# Designing a minibinder for a peptidyl-prolyl cis-trans isomerase

The target is a peptidyl-prolyl cis-trans isomerase from Pseudomonadota.

Target sequence: MRRRSLLLLLALLAPLAASAQDRVQQFTIIDDRVGDGFVALEGMHAAVTYTGWVYDADAPDHKGRQFDASMDPDNPFVFRIGTRRVIRGWNMGLPGMRIGGKRTLLLPPEDAYGAEGAPPMIPPYASLIFEIELHGLEQR

Starting binder: MDEEDKEFVEELKEKLEEFLPEEVAEELAKELVGAPGGEKMYIRIVIKASEELSEEEKERLKKVVSKV

All structures and effects on binding here are a prediction model's informed guesses, not measurements.

## 1. F8Q and R44K

The starting binder is the first incumbent, or best design so far. Its F8, in helix 1, rests on the target's R85. Its R44, in helix 3, forms a salt bridge with the target's D68, hydrogen-bonds to Y50 and the A69 backbone, and lies against F77. Is F8Q with R44K likely to gain or lose affinity?

It likely loses a great deal, and no reliable pose emerges. Lysine keeps the charge but lacks arginine's branched hydrogen-bonding head, though either substitution could be responsible.

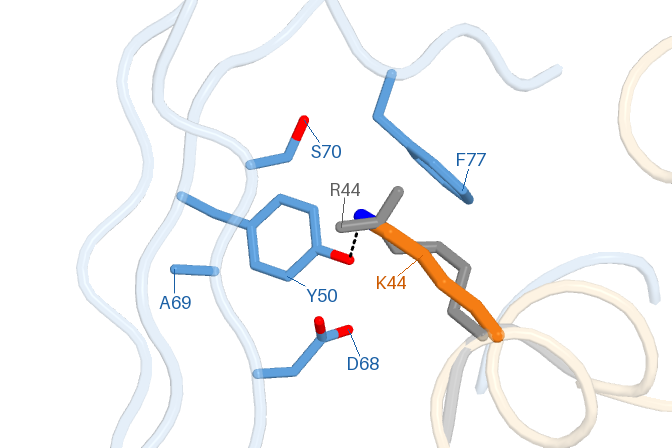
R44K near the target's Y50, D68 and F77, with the old side chain gray, the new one orange and target residues blue. Here and below, any dashes link polar atoms that lie close in one sampled model; some don't hold up in repeat predictions, and the text doesn't count them.

## 2. F8Q and A49R

The binder's F8 touches the target's R85, and A49, in helix 3, touches the target's P120. What's the likely effect of F8Q with A49R?

Likely a large loss in binding, again without a dependable pose. F8Q is common to both failures, but arginine may also crowd the proline.

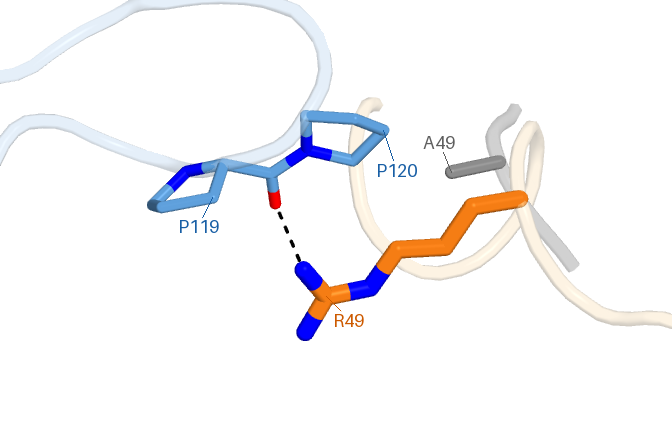
A49R beside the target's P119 and P120.

## 3. M41Q

The binder's M41, in helix 3, nestles among the target's F77, V86, I87, W90 and F130. Is M41Q a stronger or weaker binder than the incumbent?

Stronger, as predicted, and it becomes the incumbent. Glutamine still touches the target's V86, I87 and W90 and adds a hydrogen bond to the I87 backbone. Even this greasy pocket offers a polar partner, which may explain the gain.

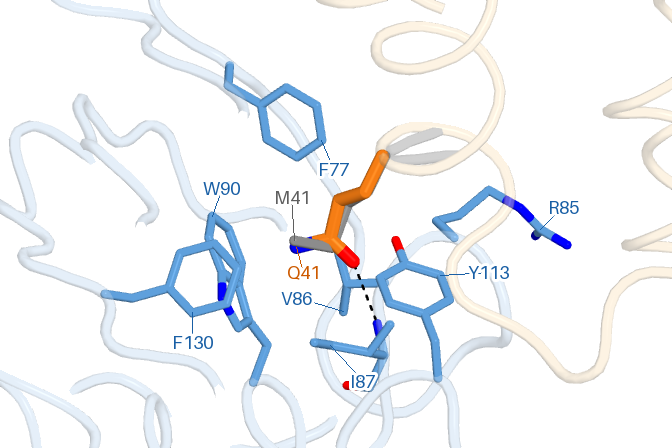
M41Q among the target's F77, V86, I87, W90 and F130.

## 4. P36K and E39D

In the loop before helix 3, the binder's P36 makes a backbone hydrogen bond to the target's R84, while E39 holds R84 and R85 through salt bridges and backbone bonds. Should P36K with E39D gain or lose affinity?

It likely gains, and both substitutions are carried forward. K36 forms a salt bridge with the target's E116 and bonds to the G117 backbone, D39 hydrogen-bonds to Y113, and both lean on that tyrosine. The binder's D2 and E4 pick up salt bridges to the target's arginines, so the pair seems to add a patch while keeping the old one covered.

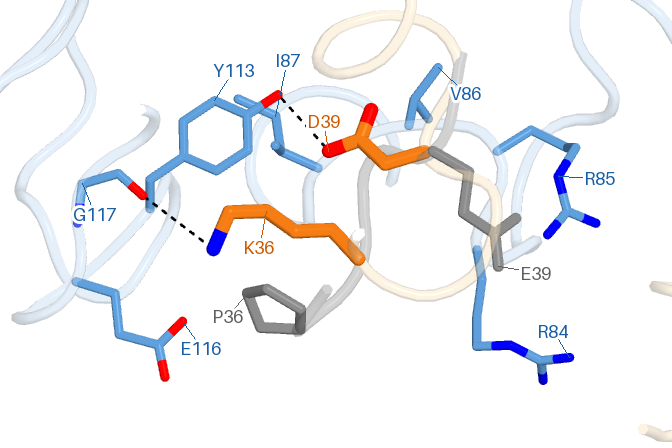
E39D and P36K with the target's R84, R85, Y113 and E116.

## 5. D5P and R44Y

The binder's D5, in helix 1, pairs with the target's R84 and R85, and R44 with its D68, Y50 and A69. What are D5P and R44Y likely to do?

Binding likely drops steeply. P5 only grazes the target's R84, and Y44 lies against D68 and F77 without arginine's polar bonds. Both positions give up salt bridges, and proline may also strain the helix.

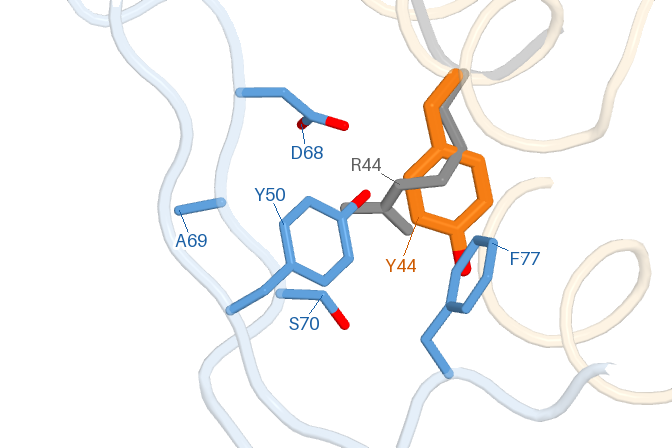
R44Y near the target's Y50, D68 and F77.

## 6. K40D

The binder's K40, in helix 3, lies against the target's F77 and R85 and hydrogen-bonds to the backbones of V78 and R85. Is K40D stronger or weaker than the incumbent?

Far weaker, the model predicts, with no convincing pose. Aspartate is probably too short to span these residues, and it cannot donate a side-chain hydrogen bond to a backbone carbonyl.

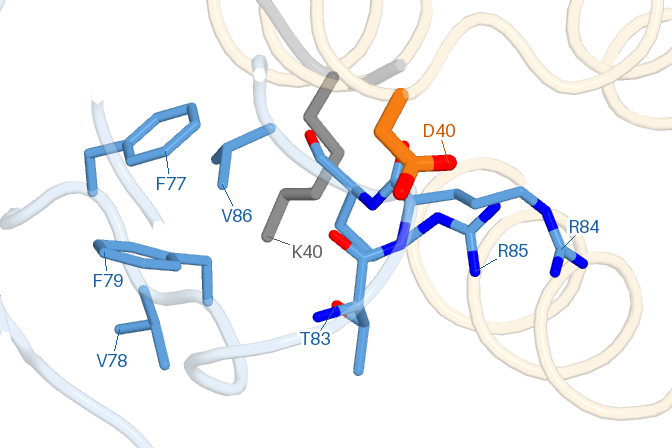
K40D, laid onto the earlier pose, near the target's F77, V78 and R85.

## 7. R44S

The binder's R44 ties together the target's Y50, D68, A69 and F77. Is R44S likely to gain or lose affinity?

It likely loses affinity. Serine keeps just a hydrogen bond to the target's D68, and the binder's K62 takes over the salt bridge. That apparently cannot replace arginine's wider network.

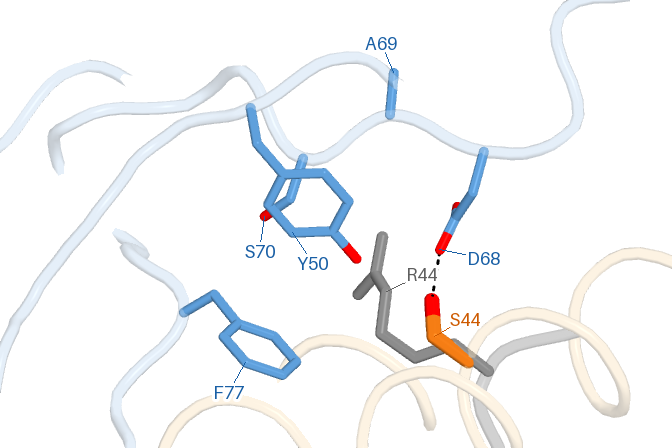
R44S facing the target's Y50, D68, A69 and F77.

## 8. K48Y

The binder's K48, in helix 3, rests on the target's M121. What's the likely effect of K48Y?

Likely no real change, so the incumbent stays. Tyrosine rests on the same methionine, suggesting that a ring and lysine's hydrocarbon stem serve equally well.

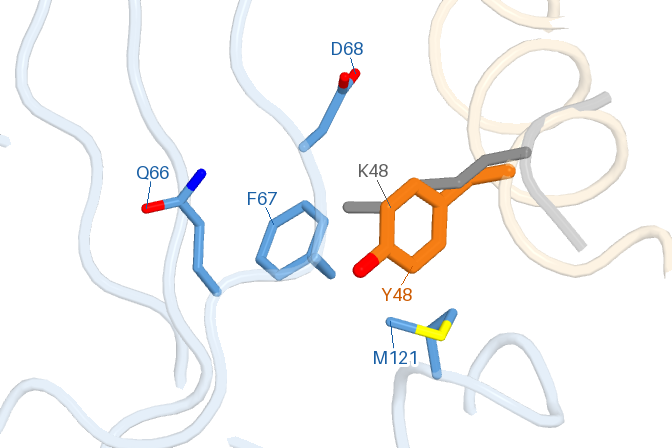
K48Y near the target's F67 and M121.

## 9. D2N and I45L

The binder's D2, near the N-terminus, forms a salt bridge with the target's R84. Its I45, in helix 3, fits against the target's F67, M121 and I122. Does D2N with I45L bind more strongly or more weakly?

Neither: it is predicted to be about on par, and is not kept. N2 makes no lasting contact, while L45 keeps isoleucine's partners and adds the target's D68. Both changes seem tolerated, unless they offset each other.

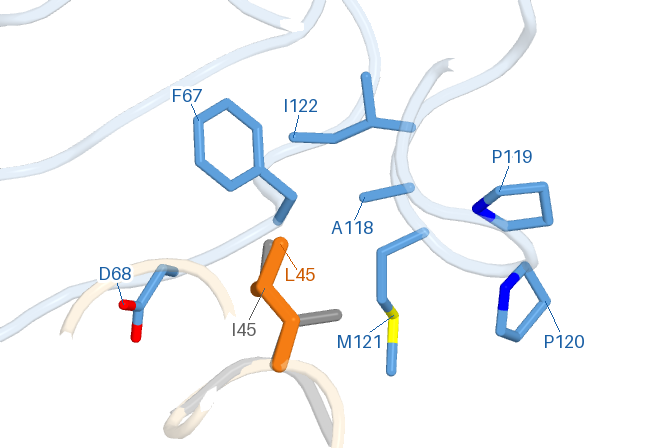
I45L against the target's F67, M121 and I122.

## 10. D39E and S66T

The binder's D39 hydrogen-bonds to the target's Y113. Its S66, in helix 4, touches the target's F77 and pairs backbone to backbone with V78. Should D39E with S66T gain or lose affinity?

It likely loses heavily. E39 keeps the target's Y113 and reaches V86 and I87, but T66 loses its hold. Threonine's branch may disturb the backbone pairing, or the longer acid may displace the loop.

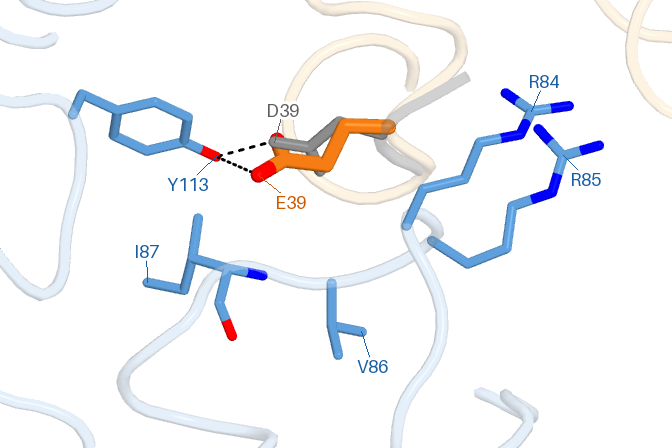
D39E near the target's V86, I87 and Y113.

## 11. D39S and Q41S

The binder's D39 engages the target's Y113, while Q41 touches V86 and W90 and bonds to the I87 backbone. What's the likely effect of D39S with Q41S?

Likely a large loss, with no trustworthy pose. The serines may be too short to reach these partners.

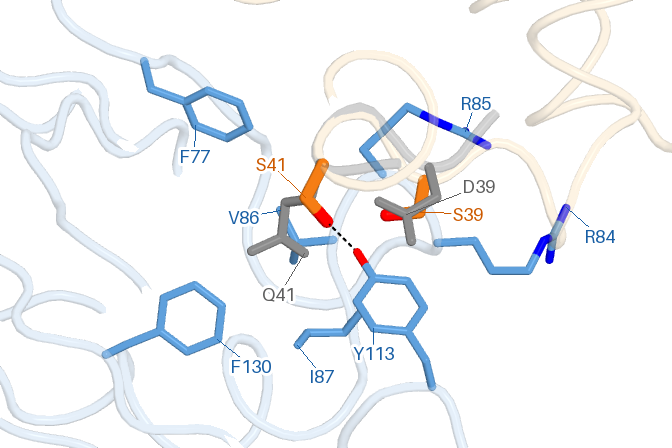
Q41S and D39S near the target's V86, I87 and Y113.

## 12. Y42W

The binder's Y42, in helix 3, touches the target's A118 and makes a backbone hydrogen bond to Y113. Is Y42W stronger or weaker than the incumbent?

Much weaker in the prediction. W42 meets the target's A118 and P119, but the pose shifts, losing salt bridges to R84 and picking up N-terminal leucines of the target. The larger ring probably does not fit the original arrangement.

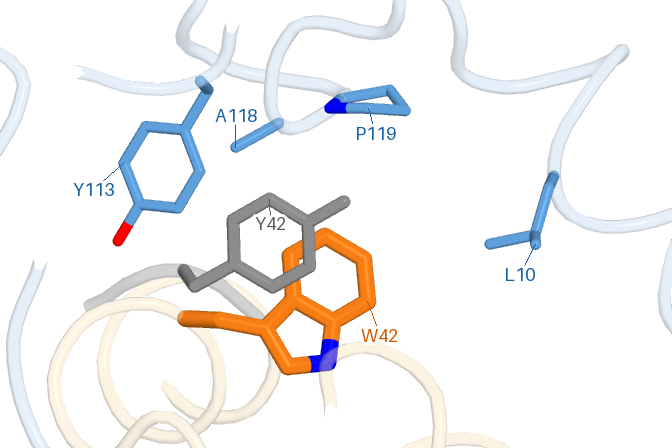
Y42W, with the old binder laid onto the new pose, near the target's Y113, A118 and P119.

## 13. D2E and A49P

The binder's D2 pairs with the target's R84, and A49 touches the target's P120. Is D2E with A49P likely to gain or lose affinity?

It likely loses much of it, and the pose is unresolved. Glutamate preserves the charge, so proline distorting helix 3 is the more plausible cause, though it is not tested alone.

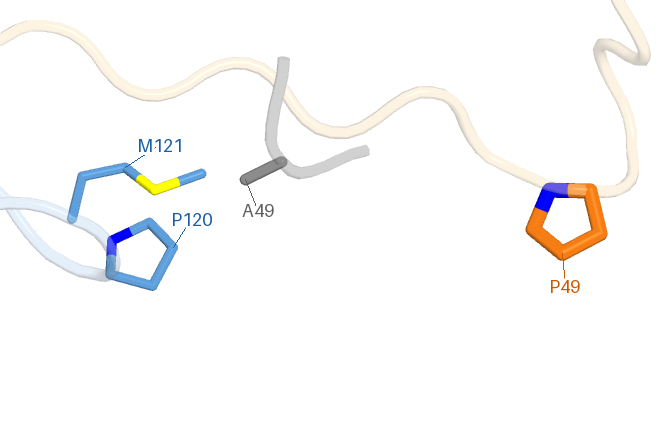
A49P, laid onto the earlier pose, beside the target's P120 and M121.

## 14. I45V and S66F

The binder's I45 meets the target's F67, M121 and I122, and S66 meets F77 and V78. What are I45V and S66F likely to do?

Binding likely falls sharply. F66 keeps serine's contacts, whereas V45 retains only the target's M121. Valine may underfill this hydrophobic patch, though phenylalanine's bulk could also contribute.

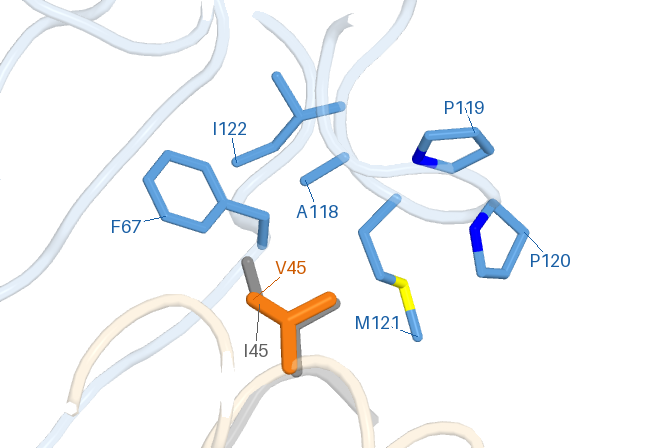
I45V near the target's F67, M121 and I122.

## 15. Q41K and K48R

The binder's Q41 sits by the target's V86, I87 and W90, and K48 lies on the target's M121. Is Q41K with K48R stronger or weaker?

It is predicted to be far weaker, with no credible pose. Since position 48 accepts tyrosine, suspicion falls on placing lysine's charge in a largely nonpolar pocket.

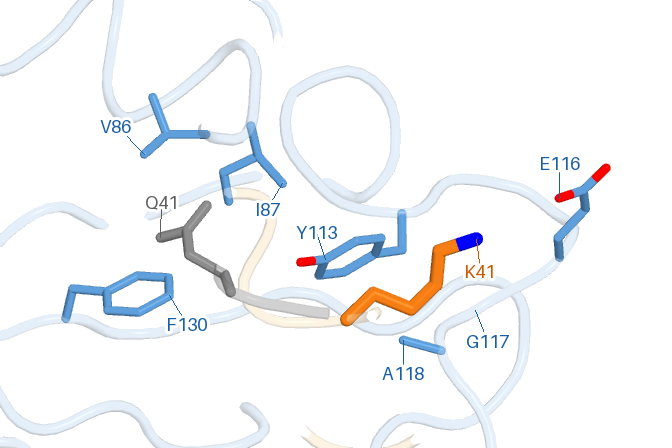
Q41K, laid onto the earlier pose, near the target's V86, I87 and F130.

## 16. K36P and Q41M

The binder's K36 engages the target's Y113, E116 and G117, and Q41 bonds to the target's I87 backbone. Should K36P with Q41M, restoring both starting residues, gain or lose affinity?

It likely loses affinity. P36 has no stable partner, while M41 touches the target's Y50, F77, I87, W90 and F130. Broader hydrophobic contact apparently does not repay the lost polar bonds.

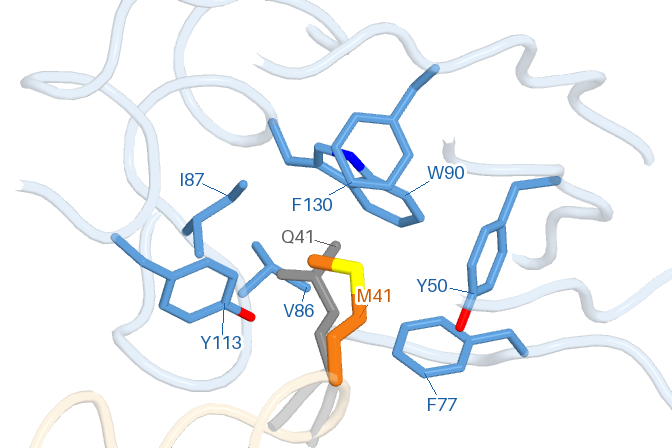
Q41M among the target's Y50, F77, I87, W90 and F130.

## 17. F8Y and Y42I

The binder's F8 rests on the target's R85, and Y42 meets the target's Y113 and A118. What's the likely effect of F8Y with Y42I?

Likely a major loss. Y8 hardly reaches the target's R85, I42 touches only Y113, and the binder's D2 and D5 each lose a salt bridge. Either substitution may unseat the binder.

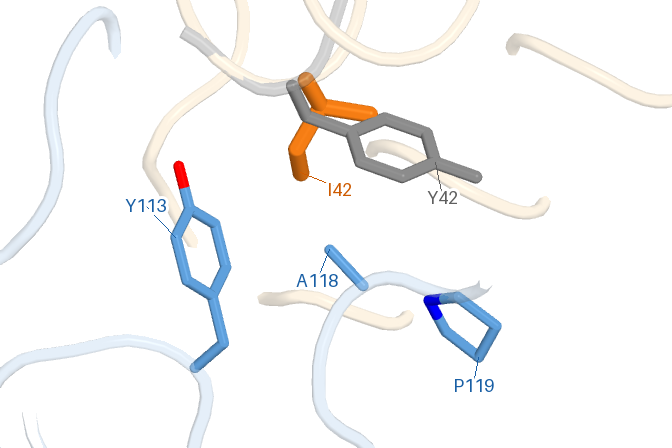
Y42I near the target's Y113, A118 and P119.

## 18. K36L and D39Y

The binder's K36 and D39 both lean on the target's Y113, and K36 also bonds to E116 and G117. Is K36L with D39Y stronger or weaker than the incumbent?

Far weaker, by prediction. L36 merely brushes the target, and Y39 turns to its R84 and R85. Losing the loop's polar links to Y113 and E116 is a plausible cause.

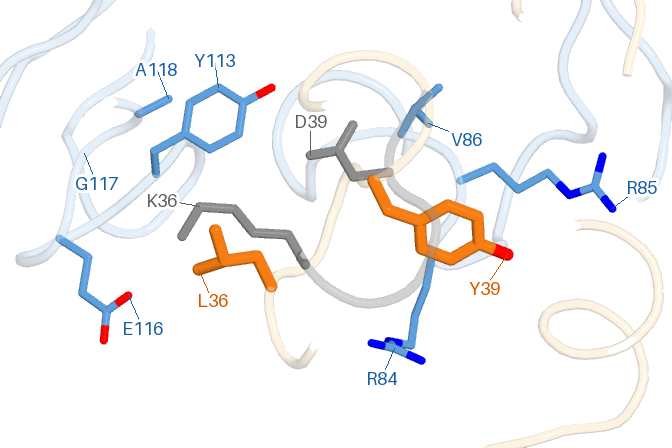
D39Y and K36L with the target's R84, R85, Y113 and E116.

## 19. A35L and K67Q

The binder's loop residue A35 has no persistent target contact, while K67, in helix 4, hydrogen-bonds to the target's N75. Is A35L with K67Q likely to gain or lose affinity?

It likely gains, and becomes the incumbent. L35 still makes no lasting contact, and Q67 keeps the same bond. The binder's K63 now also bonds to the target's N75, and E4 to the R84 backbone, but the substituted residues' own contacts do not explain the gain.

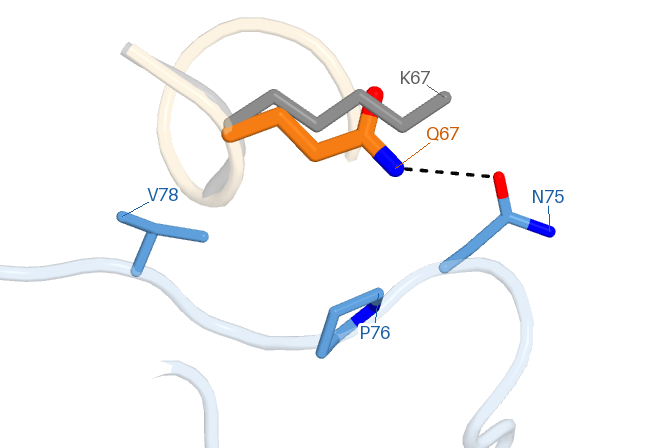
K67Q beside the target's N75, P76 and V78.

## What does this target want from a binder?

The best design carries A35L, P36K, E39D, M41Q and K67Q. It has a confidently modelled interface and is predicted to bind far better than the start.

Final binder: MDEEDKEFVEELKEKLEEFLPEEVAEELAKELVGLKGGDKQYIRIVIKASEELSEEEKERLKKVVSQV

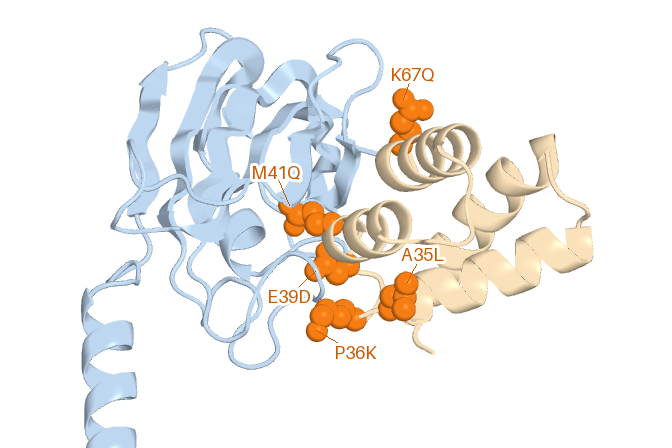
The final complex, with the target pale blue, the binder pale orange and the changed side chains as orange spheres.

The predictions favor an interface centred on the binder's helix 3: lysine at 40 against the target's F77, V78 and R85, neutral glutamine at 41 against V86 and W90, tyrosine at 42 by Y113 and A118, and arginine at 44 joining Y50, D68 and A69. Position 45 suits isoleucine or leucine against the target's M121 and I122, and position 48 takes lysine or tyrosine.

Around this core, they favor binder acids at 2, 4 and 5 facing the target's R84 and R85, with phenylalanine at 8 on R85. The binder's K36 and D39 serve the target's E116 and Y113, while S66, K63 and Q67 hold its V78 backbone and N75. L35 accompanies the last gain without an evident role.

The clearest substitutions to avoid are K40D, Y42W and R44S, each unfavorable alone. On the weaker evidence of pairs, the predictions also disfavor proline in helices, lysine or serine at 41, valine at 45 and replacing F8 or S66.